# Fitting a helical minibinder to a NusG-like domain

The site on this NusG-like N-terminal domain-containing protein from Flavihumibacter solisilvae is largely helical and mixes hydrophobic side chains with acidic and basic ones. The chemical problem is to cover the nonpolar surface while accommodating the charges around it, here with a 90-residue minibinder. All structures and effects on binding below come from prediction, and none from laboratory measurement.

Target sequence: MKGMSEKKTDNYCWFAFNVQVSEMPRILRQLEKSGYQYVQPRAQFICYPVMGQLTQDKTCFDSLIFLSLQKGQVKEVLAIPGIRNVMYYLSEPAVISRDEIELIKVFTDRYSNIYIEEIPVKQNCIPQITHGPFLLREGDIVGIKNQTIKATLPSLGFVMIAESDGKEVAFLHVLEQIASSKV

Starting binder: SSKLLDALEKLADNPTDEKLAKEFNDAFEEFKKLKKEDPKEYKEILEAMGDLLAEIMEEKGMSIVAMVEMEKNAPALQDFAVAYLEVQNQ

Computed backbone of the complex, before any changes:
Amino acid sequence: MKGMSEKKTDNYCWFAFNVQVSEMPRILRQLEKSGYQYVQPRAQFICYPVMGQLTQDKTCFDSLIFLSLQKGQVKEVLAIPGIRNVMYYLSEPAVISRDEIELIKVFTDRYSNIYIEEIPVKQNCIPQITHGPFLLREGDIVGIKNQTIKATLPSLGFVMIAESDGKEVAFLHVLEQIASSKV
Amino acid sequence: SSKLLDALEKLADNPTDEKLAKEFNDAFEEFKKLKKEDPKEYKEILEAMGDLLAEIMEEKGMSIVAMVEMEKNAPALQDFAVAYLEVQNQ
């Protein structure tokens, strides 16, 4: 049984905002001065297609910033010049879990080129890292080309996909294997 | 408890510590010499490392994301994984 979802003791949630990229430096300085807690993912994203109405503006992940806000603060942030909109999932502003934010931070820090792929609304809603298939051959070398590693972001309806090497994929596979061998 | 297992446990307690990562990397390099000298003990220690990692993931609440962070600073974890899979396929 999953433990009760422990909300932080505060009313703070993470939201994703599309910004005008040319205004990003000014927006970040304003956010810092105002004391907002934010995350800017820094990687080269290959986003096609992009989701919802937001996708019509050629928006992709490089125009996103994530802010930890009380729900009432969303309108304050939207009033900042250069912020286009808050991202929606279905018909509500997408509330992004702390695990998803950590996943975004780690994944974008580790990989410089990231593909974004949409996931169906009915998919499993657990943030997780998975890997593509690999073939172990010879002891020290994992010899699969085109290895991929994936990070699922269910609140945004996306999967981040990066190219990885065989040794990294082997480590993830071992972690999956030893975790699944428990009852 | 072996020097290698102790180094792994310490690193898991502080996954971004570069000194602990180096200690683990160095211990693993020394451990690799055991493959030729005592293949049975080599396999047993690799299996013990797998058990310890499983324990760390469950008891310390370390997510796969946190394990990926630890691996970033300790490339010997990749070498461990290849060795572990190799002995599982014997």

Each candidate is built on the reference, meaning the best design so far, and compared with it. Mutations are always in the binder.

## E71M + Q78M

Binder Glu71, in helix 4, forms a salt bridge with target Arg110 and touches Phe171, but lies near the like-charged Glu168. Gln78, in helix 5, rests against target Lys167. Set against the starting design, the candidate is predicted to bind better, and it becomes the reference.

Both methionines contact target Glu168 and Phe171, and Met78 keeps Lys167. Removing a repulsion and covering the aromatic ring plausibly outweigh the loss of the salt bridge and of binder Val68's contacts with Arg110.

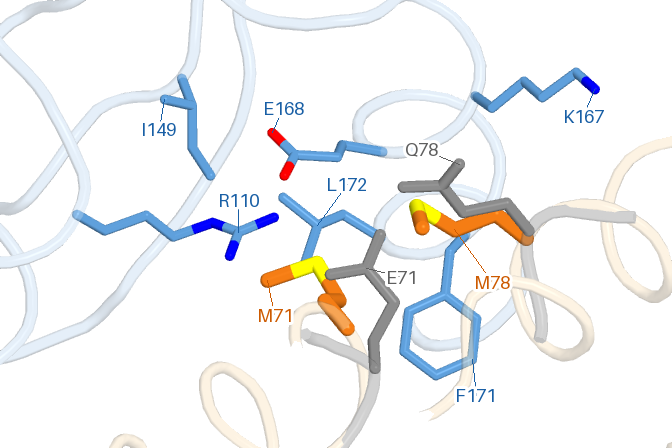
E71M + Q78M near target Arg110, Lys167, Glu168 and Phe171, with old side chains gray, new ones orange and target residues blue. These views use one predicted model apiece and draw its polar contacts as dashes; the description keeps to bonds found in a majority of the models.

## V65S + V87A

Binder Val65, in helix 4, touches target Glu102, while Val87 in helix 5 has no consistent partner. The modelled hold on the target is neither firmer nor looser, so the reference stays.

Ser65 only grazes Glu102, and Ala87 remains off the interface. Elsewhere, binder Glu58 pairs with target Lys182 and binder Gln88 hydrogen-bonds to Gln177, which may offset the reduced contact.

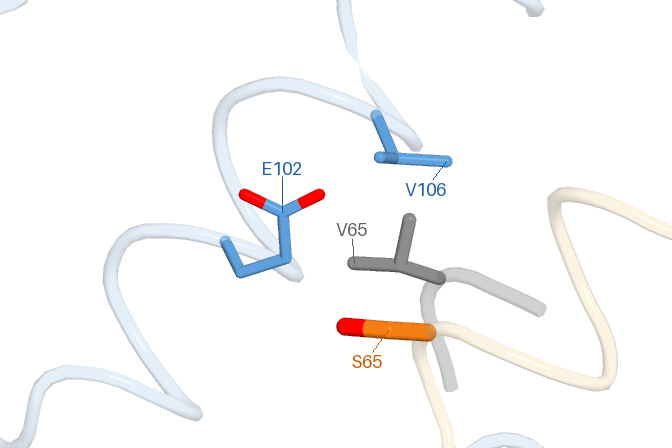
V65S beside target Glu102 and Val106.

## D6E + V82A

Binder Asp6, in helix 1, is off the interface, and Val82 in helix 5 brushes target Ile141, Lys167 and Ala170. The predicted outcome is a large loss, and the pair is dropped.

The binder can no longer be placed reliably. The sparse original contacts do not explain so large an effect.

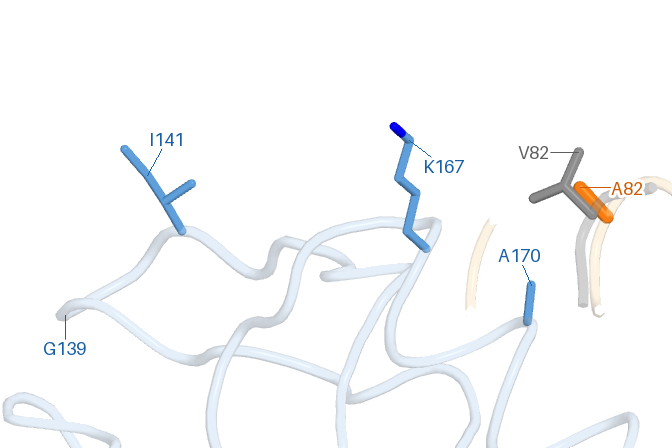
V82A with target Gly139, Ile141, Lys167 and Ala170.

## F80Q + E86M

In binder helix 5, Phe80 grazes target Val174, while Glu86 lies against Gly139 and near the like-charged Asp140. With these mutations we expect much looser binding, so neither is kept.

Met86 touches Gly139 and Asp140 without the repulsion, but Gln80 has no lasting target contact, and binder Met71 loses Glu168. One possibility is that Phe80 supports the binder's own fold.

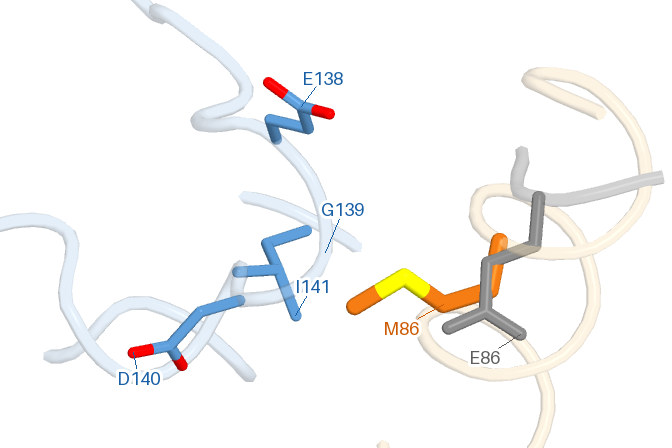
E86M beside target Glu138, Gly139, Asp140 and Ile141.

## A54L + M71V

Binder Ala54, in helix 3, sits against target Ile178, and Met71 contacts Glu168 and Phe171. This candidate's computed binding is inferior to that of the reference, which is retained.

Leu54 additionally reaches target Lys182, and Val71 keeps the methionine's partners. However, binder Leu53 loses Ile178, and binder Ile64 loses Leu103 and Pro127, suggesting that the changed side-chain shapes shift how the helices sit.

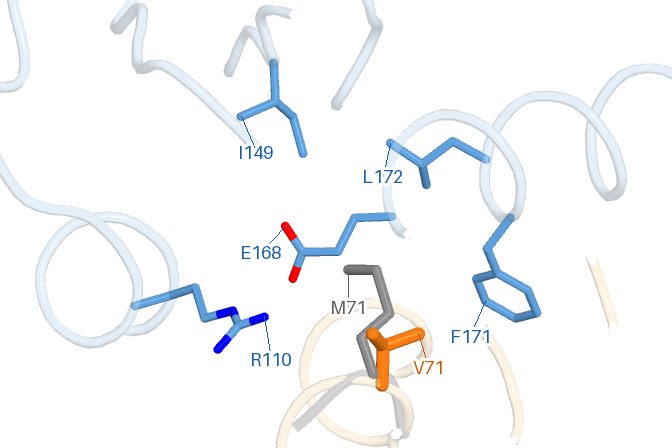
M71V among target Arg110, Ile149, Glu168, Phe171 and Leu172.

## A81L + Y84W

In binder helix 5, Ala81 nestles against target Ala170, Phe171 and Val174, and Tyr84 touches Val174 and Ile178. The predicted hold is far looser, and the candidate is set aside.

No dependable binding arrangement emerges. Both side chains grow, and crowding at the closely surrounded position 81 is a plausible cause, though tryptophan could contribute.

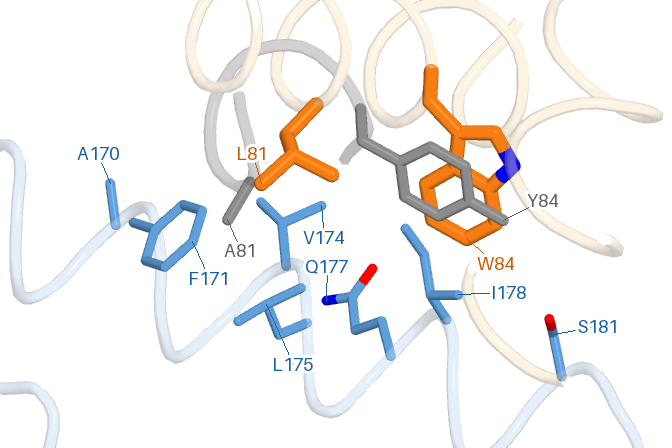
A81L + Y84W facing target Ala170, Phe171, Val174 and Ile178.

## V65L + D79E

Binder Val65 touches target Glu102, and Asp79 in helix 5 forms a salt bridge with target Lys167. The computed result is a loss of engagement, leaving the reference unchanged.

Leu65 spreads onto target Leu103 and Val106, while its neighbor Ile64 loses Leu103 and Pro127. Glu79 keeps the charge but loses the bridge, perhaps because the longer side chain misplaces the carboxylate. Either disturbance could be responsible.

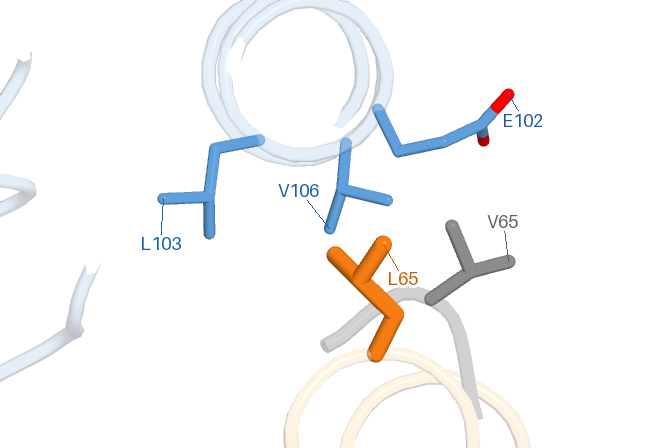
V65L against target Glu102, Leu103 and Val106.

## K3R + V65S

Binder Lys3, in helix 1, has no regular target partner, and Val65 meets target Glu102. On introducing this pair, we see steady predicted binding, and the reference stands.

Arg3 stays off the interface. Ser65 now hydrogen-bonds to Glu102, while binder Met71 loses Glu168. Both serine candidates suggest that position 65 tolerates a small polar group.

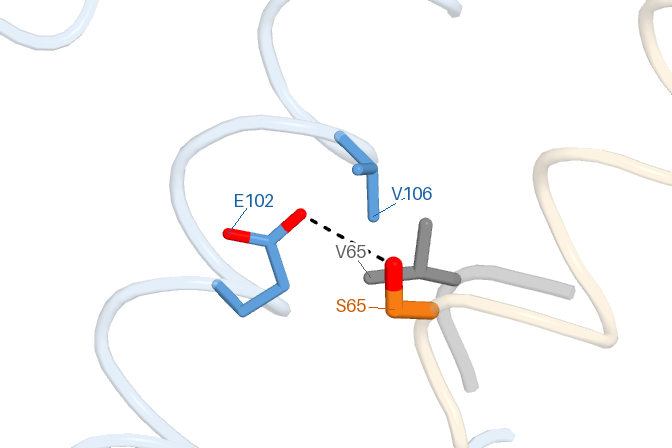
V65S near target Glu102 and Val106.

## M57K + I64G

Binder Met57, in helix 3, contacts target Leu175 and Ile178. Ile64, in helix 4, lies against target Leu103, Pro127, Gln128 and Ile129. The candidate's predicted binding is far superior, making it the new reference.

Lys57 hydrogen-bonds to the backbone of target Leu175 and touches Ala179, while Gly64 only skims Leu103 and Ile129. Other binder residues gain contacts: Met62 with Leu175, Val65 with Leu103 and Val68 with Arg110. Removing the isoleucine may let helix 4 settle more favorably, although its effect cannot be separated from the lysine's.

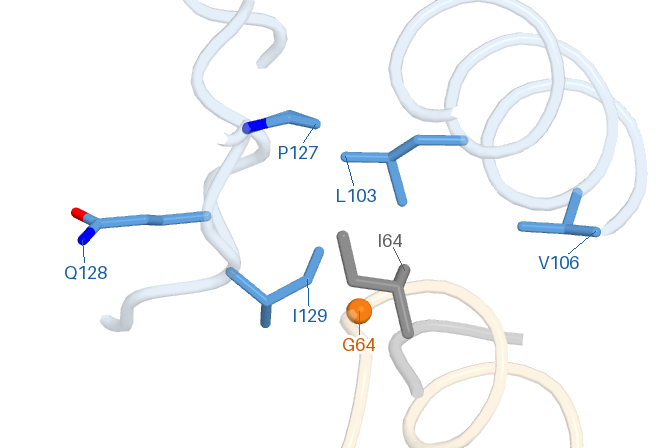
I64G opposite target Leu103, Pro127, Gln128 and Ile129.

## G50K + M67I

Binder Gly50, in helix 3, makes marginal contact with target Ile178, and Met67 in helix 4 touches Ile129 and Leu175. Judged against the reference, the modelled hold is firmer, and both mutations are carried forward.

Lys50 lies against Ile178, probably using its hydrocarbon stem, and Ile67 retains only Leu175. Binder Glu69 gains target Val106 and binder Gln88 hydrogen-bonds to Gln177, while Lys57 loses its backbone hydrogen bond and Tyr84 loses Val174 and Ile178. Replacing glycine may also steady helix 3.

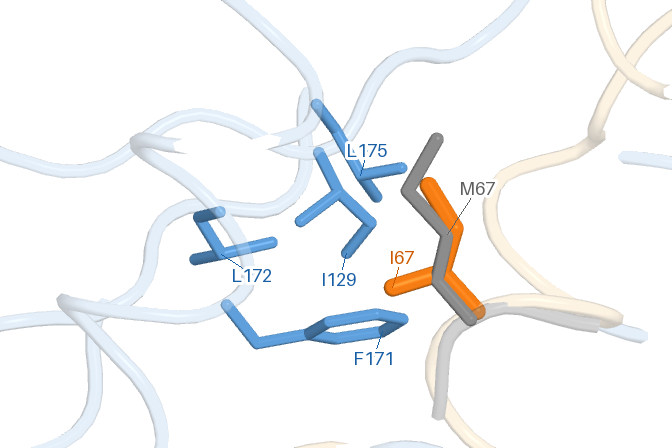
M67I near target Ile129, Phe171, Leu172 and Leu175.

## E58Y + M71Y

Binder Glu58, in helix 3, forms a salt bridge with target Lys182, and Met71 touches Glu168 and Phe171. The predicted effect on engagement is a loss, so the pair is discarded.

Tyr71 keeps those partners and adds target Arg110 and Ile149, but Tyr58 finds no stable contact. The missing salt bridge may be the cost, or the rigid ring may fit less comfortably than methionine.

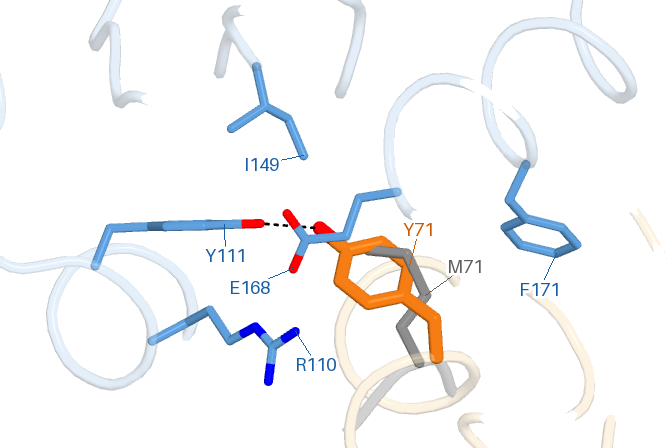
M71Y among target Arg110, Tyr111, Ile149, Glu168 and Phe171.

## V82A + Q88L

In binder helix 5, Val82 touches target Lys167 and Gln88 hydrogen-bonds to Gln177. With both replaced, we expect binding to hold steady, and the reference remains.

Ala82 just brushes target Ala170 and Leu88 grazes Gln177, while binder Lys57 regains its bond to the Leu175 backbone. Alanine is thus tolerated here, so its earlier loss may reflect D6E or the different background.

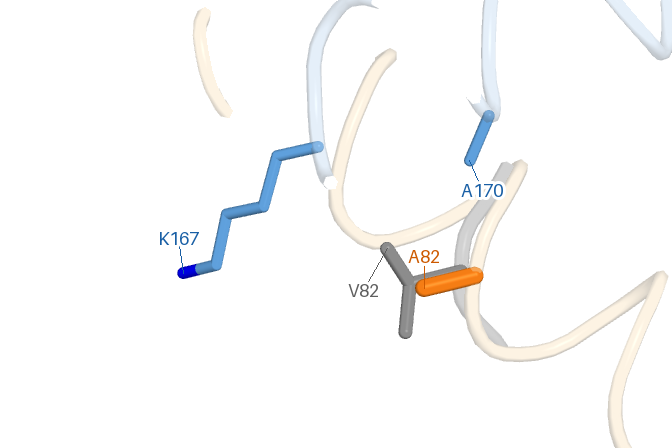
V82A beside target Lys167 and Ala170.

## L53M + L77M

Binder Leu53, in helix 3, lightly touches target Phe171 and Ile178, and Leu77 in helix 5 rests on Phe171. Predicted binding is indistinguishable from that of the reference, which is kept.

Met53 skims target Leu175 and Ile178. Met77 preserves the Phe171 contact, and binder Met78 joins it. These exchanges between similar hydrophobes appear to conserve the fit.

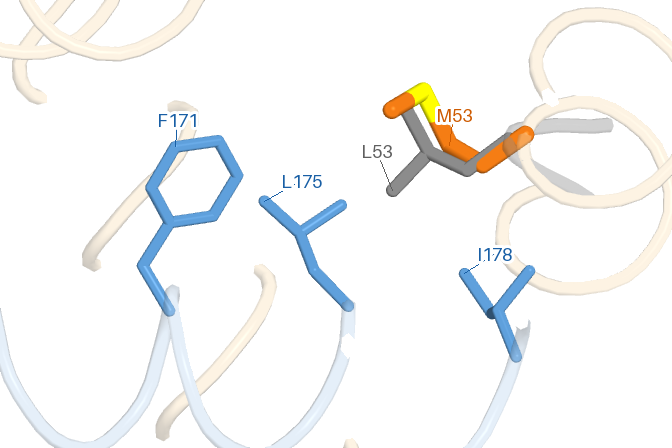
L53M near target Phe171, Leu175 and Ile178.

## L77M + L85D

Binder Leu77 contacts target Phe171, and Leu85, further along helix 5, lies against Ala170, His173 and Val174. The computed hold neither tightens nor loosens, and the mutations are not adopted.

Met77 again keeps Phe171, but Asp85 has no persistent partner and binder Gln88 loses its hydrogen bond. New contacts from binder Lys57 to Ile178 and Met78 to Phe171 may compensate, or Leu85 may matter less than its contacts imply.

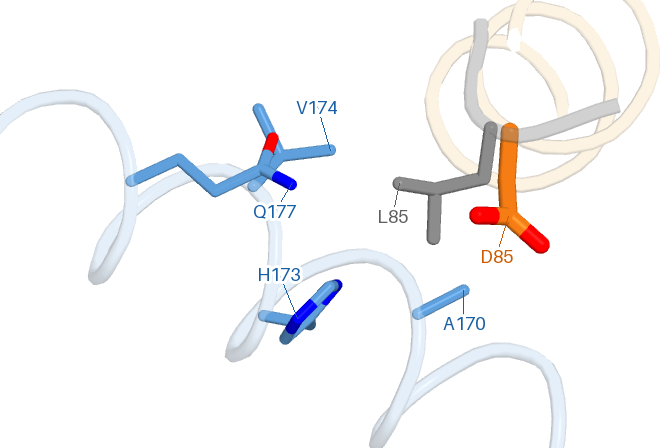
L85D opposite target Ala170, His173, Val174 and Gln177.

## L77R + F80M

Binder Leu77 rests on target Phe171, and Phe80 only brushes Val174. The predicted outcome is a large loss, and the reference is unchanged.

The binder's placement becomes too uncertain to read contacts. Arginine may be unwelcome in a nonpolar spot near target Arg110 and Lys167. Both candidates replacing Phe80 also fare badly, so the blame cannot be assigned.

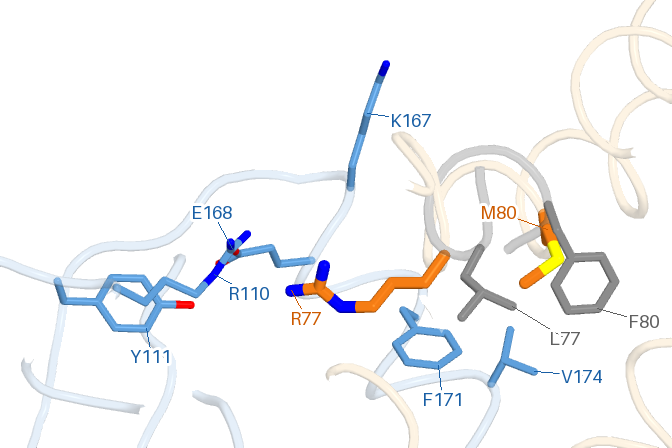
L77R + F80M laid onto the earlier design's pose, near target Arg110, Lys167, Phe171 and Val174.

## The resulting design

The best design carries G50K + M57K + I64G + M67I + E71M + Q78M. It is predicted to bind far better than the start, with a confidently modelled interface.

Final binder: SSKLLDALEKLADNPTDEKLAKEFNDAFEEFKKLKKEDPKEYKEILEAMKDLLAEIKEEKGMSGVAIVEMMKNAPALMDFAVAYLEVQNQ

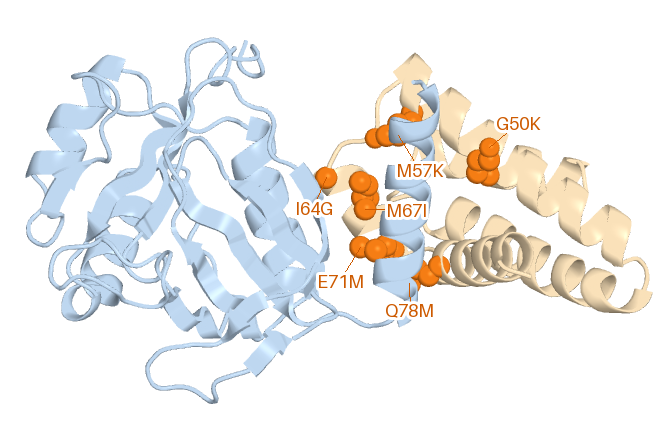
The final complex, with the target pale blue, the binder pale orange and side chains that differ from the start as orange spheres.

## What this target wants

The predictions favor nonpolar coverage of the target helix bearing Phe171, Val174, Leu175 and Ile178. On the binder, that means methionines at 71 and 78 near Glu168, leucine or methionine at 77, a small alanine at 81, and Met62 and Ile67 against Leu175. Ala54 and Lys50 cover Ile178.

Binder Val65 and Val68 meet the target surface around Val106, with serine tolerated at 65 and glycine at 64 favored together with Lys57. Salt bridges join binder Glu58, Lys72 and Asp79 to target Lys182, Asp109 and Lys167, respectively. Positions 82, 85 and 88 appear more forgiving in the final background.

The predictions disfavor an acid at 71, added bulk at 81 and 84, arginine at 77, replacement of Phe80, and loss of the salt bridges at 58 or 79. Each caution rests on paired mutations, so individual contributions remain uncertain. Larger side chains that touch more of this target do not reliably improve predicted binding.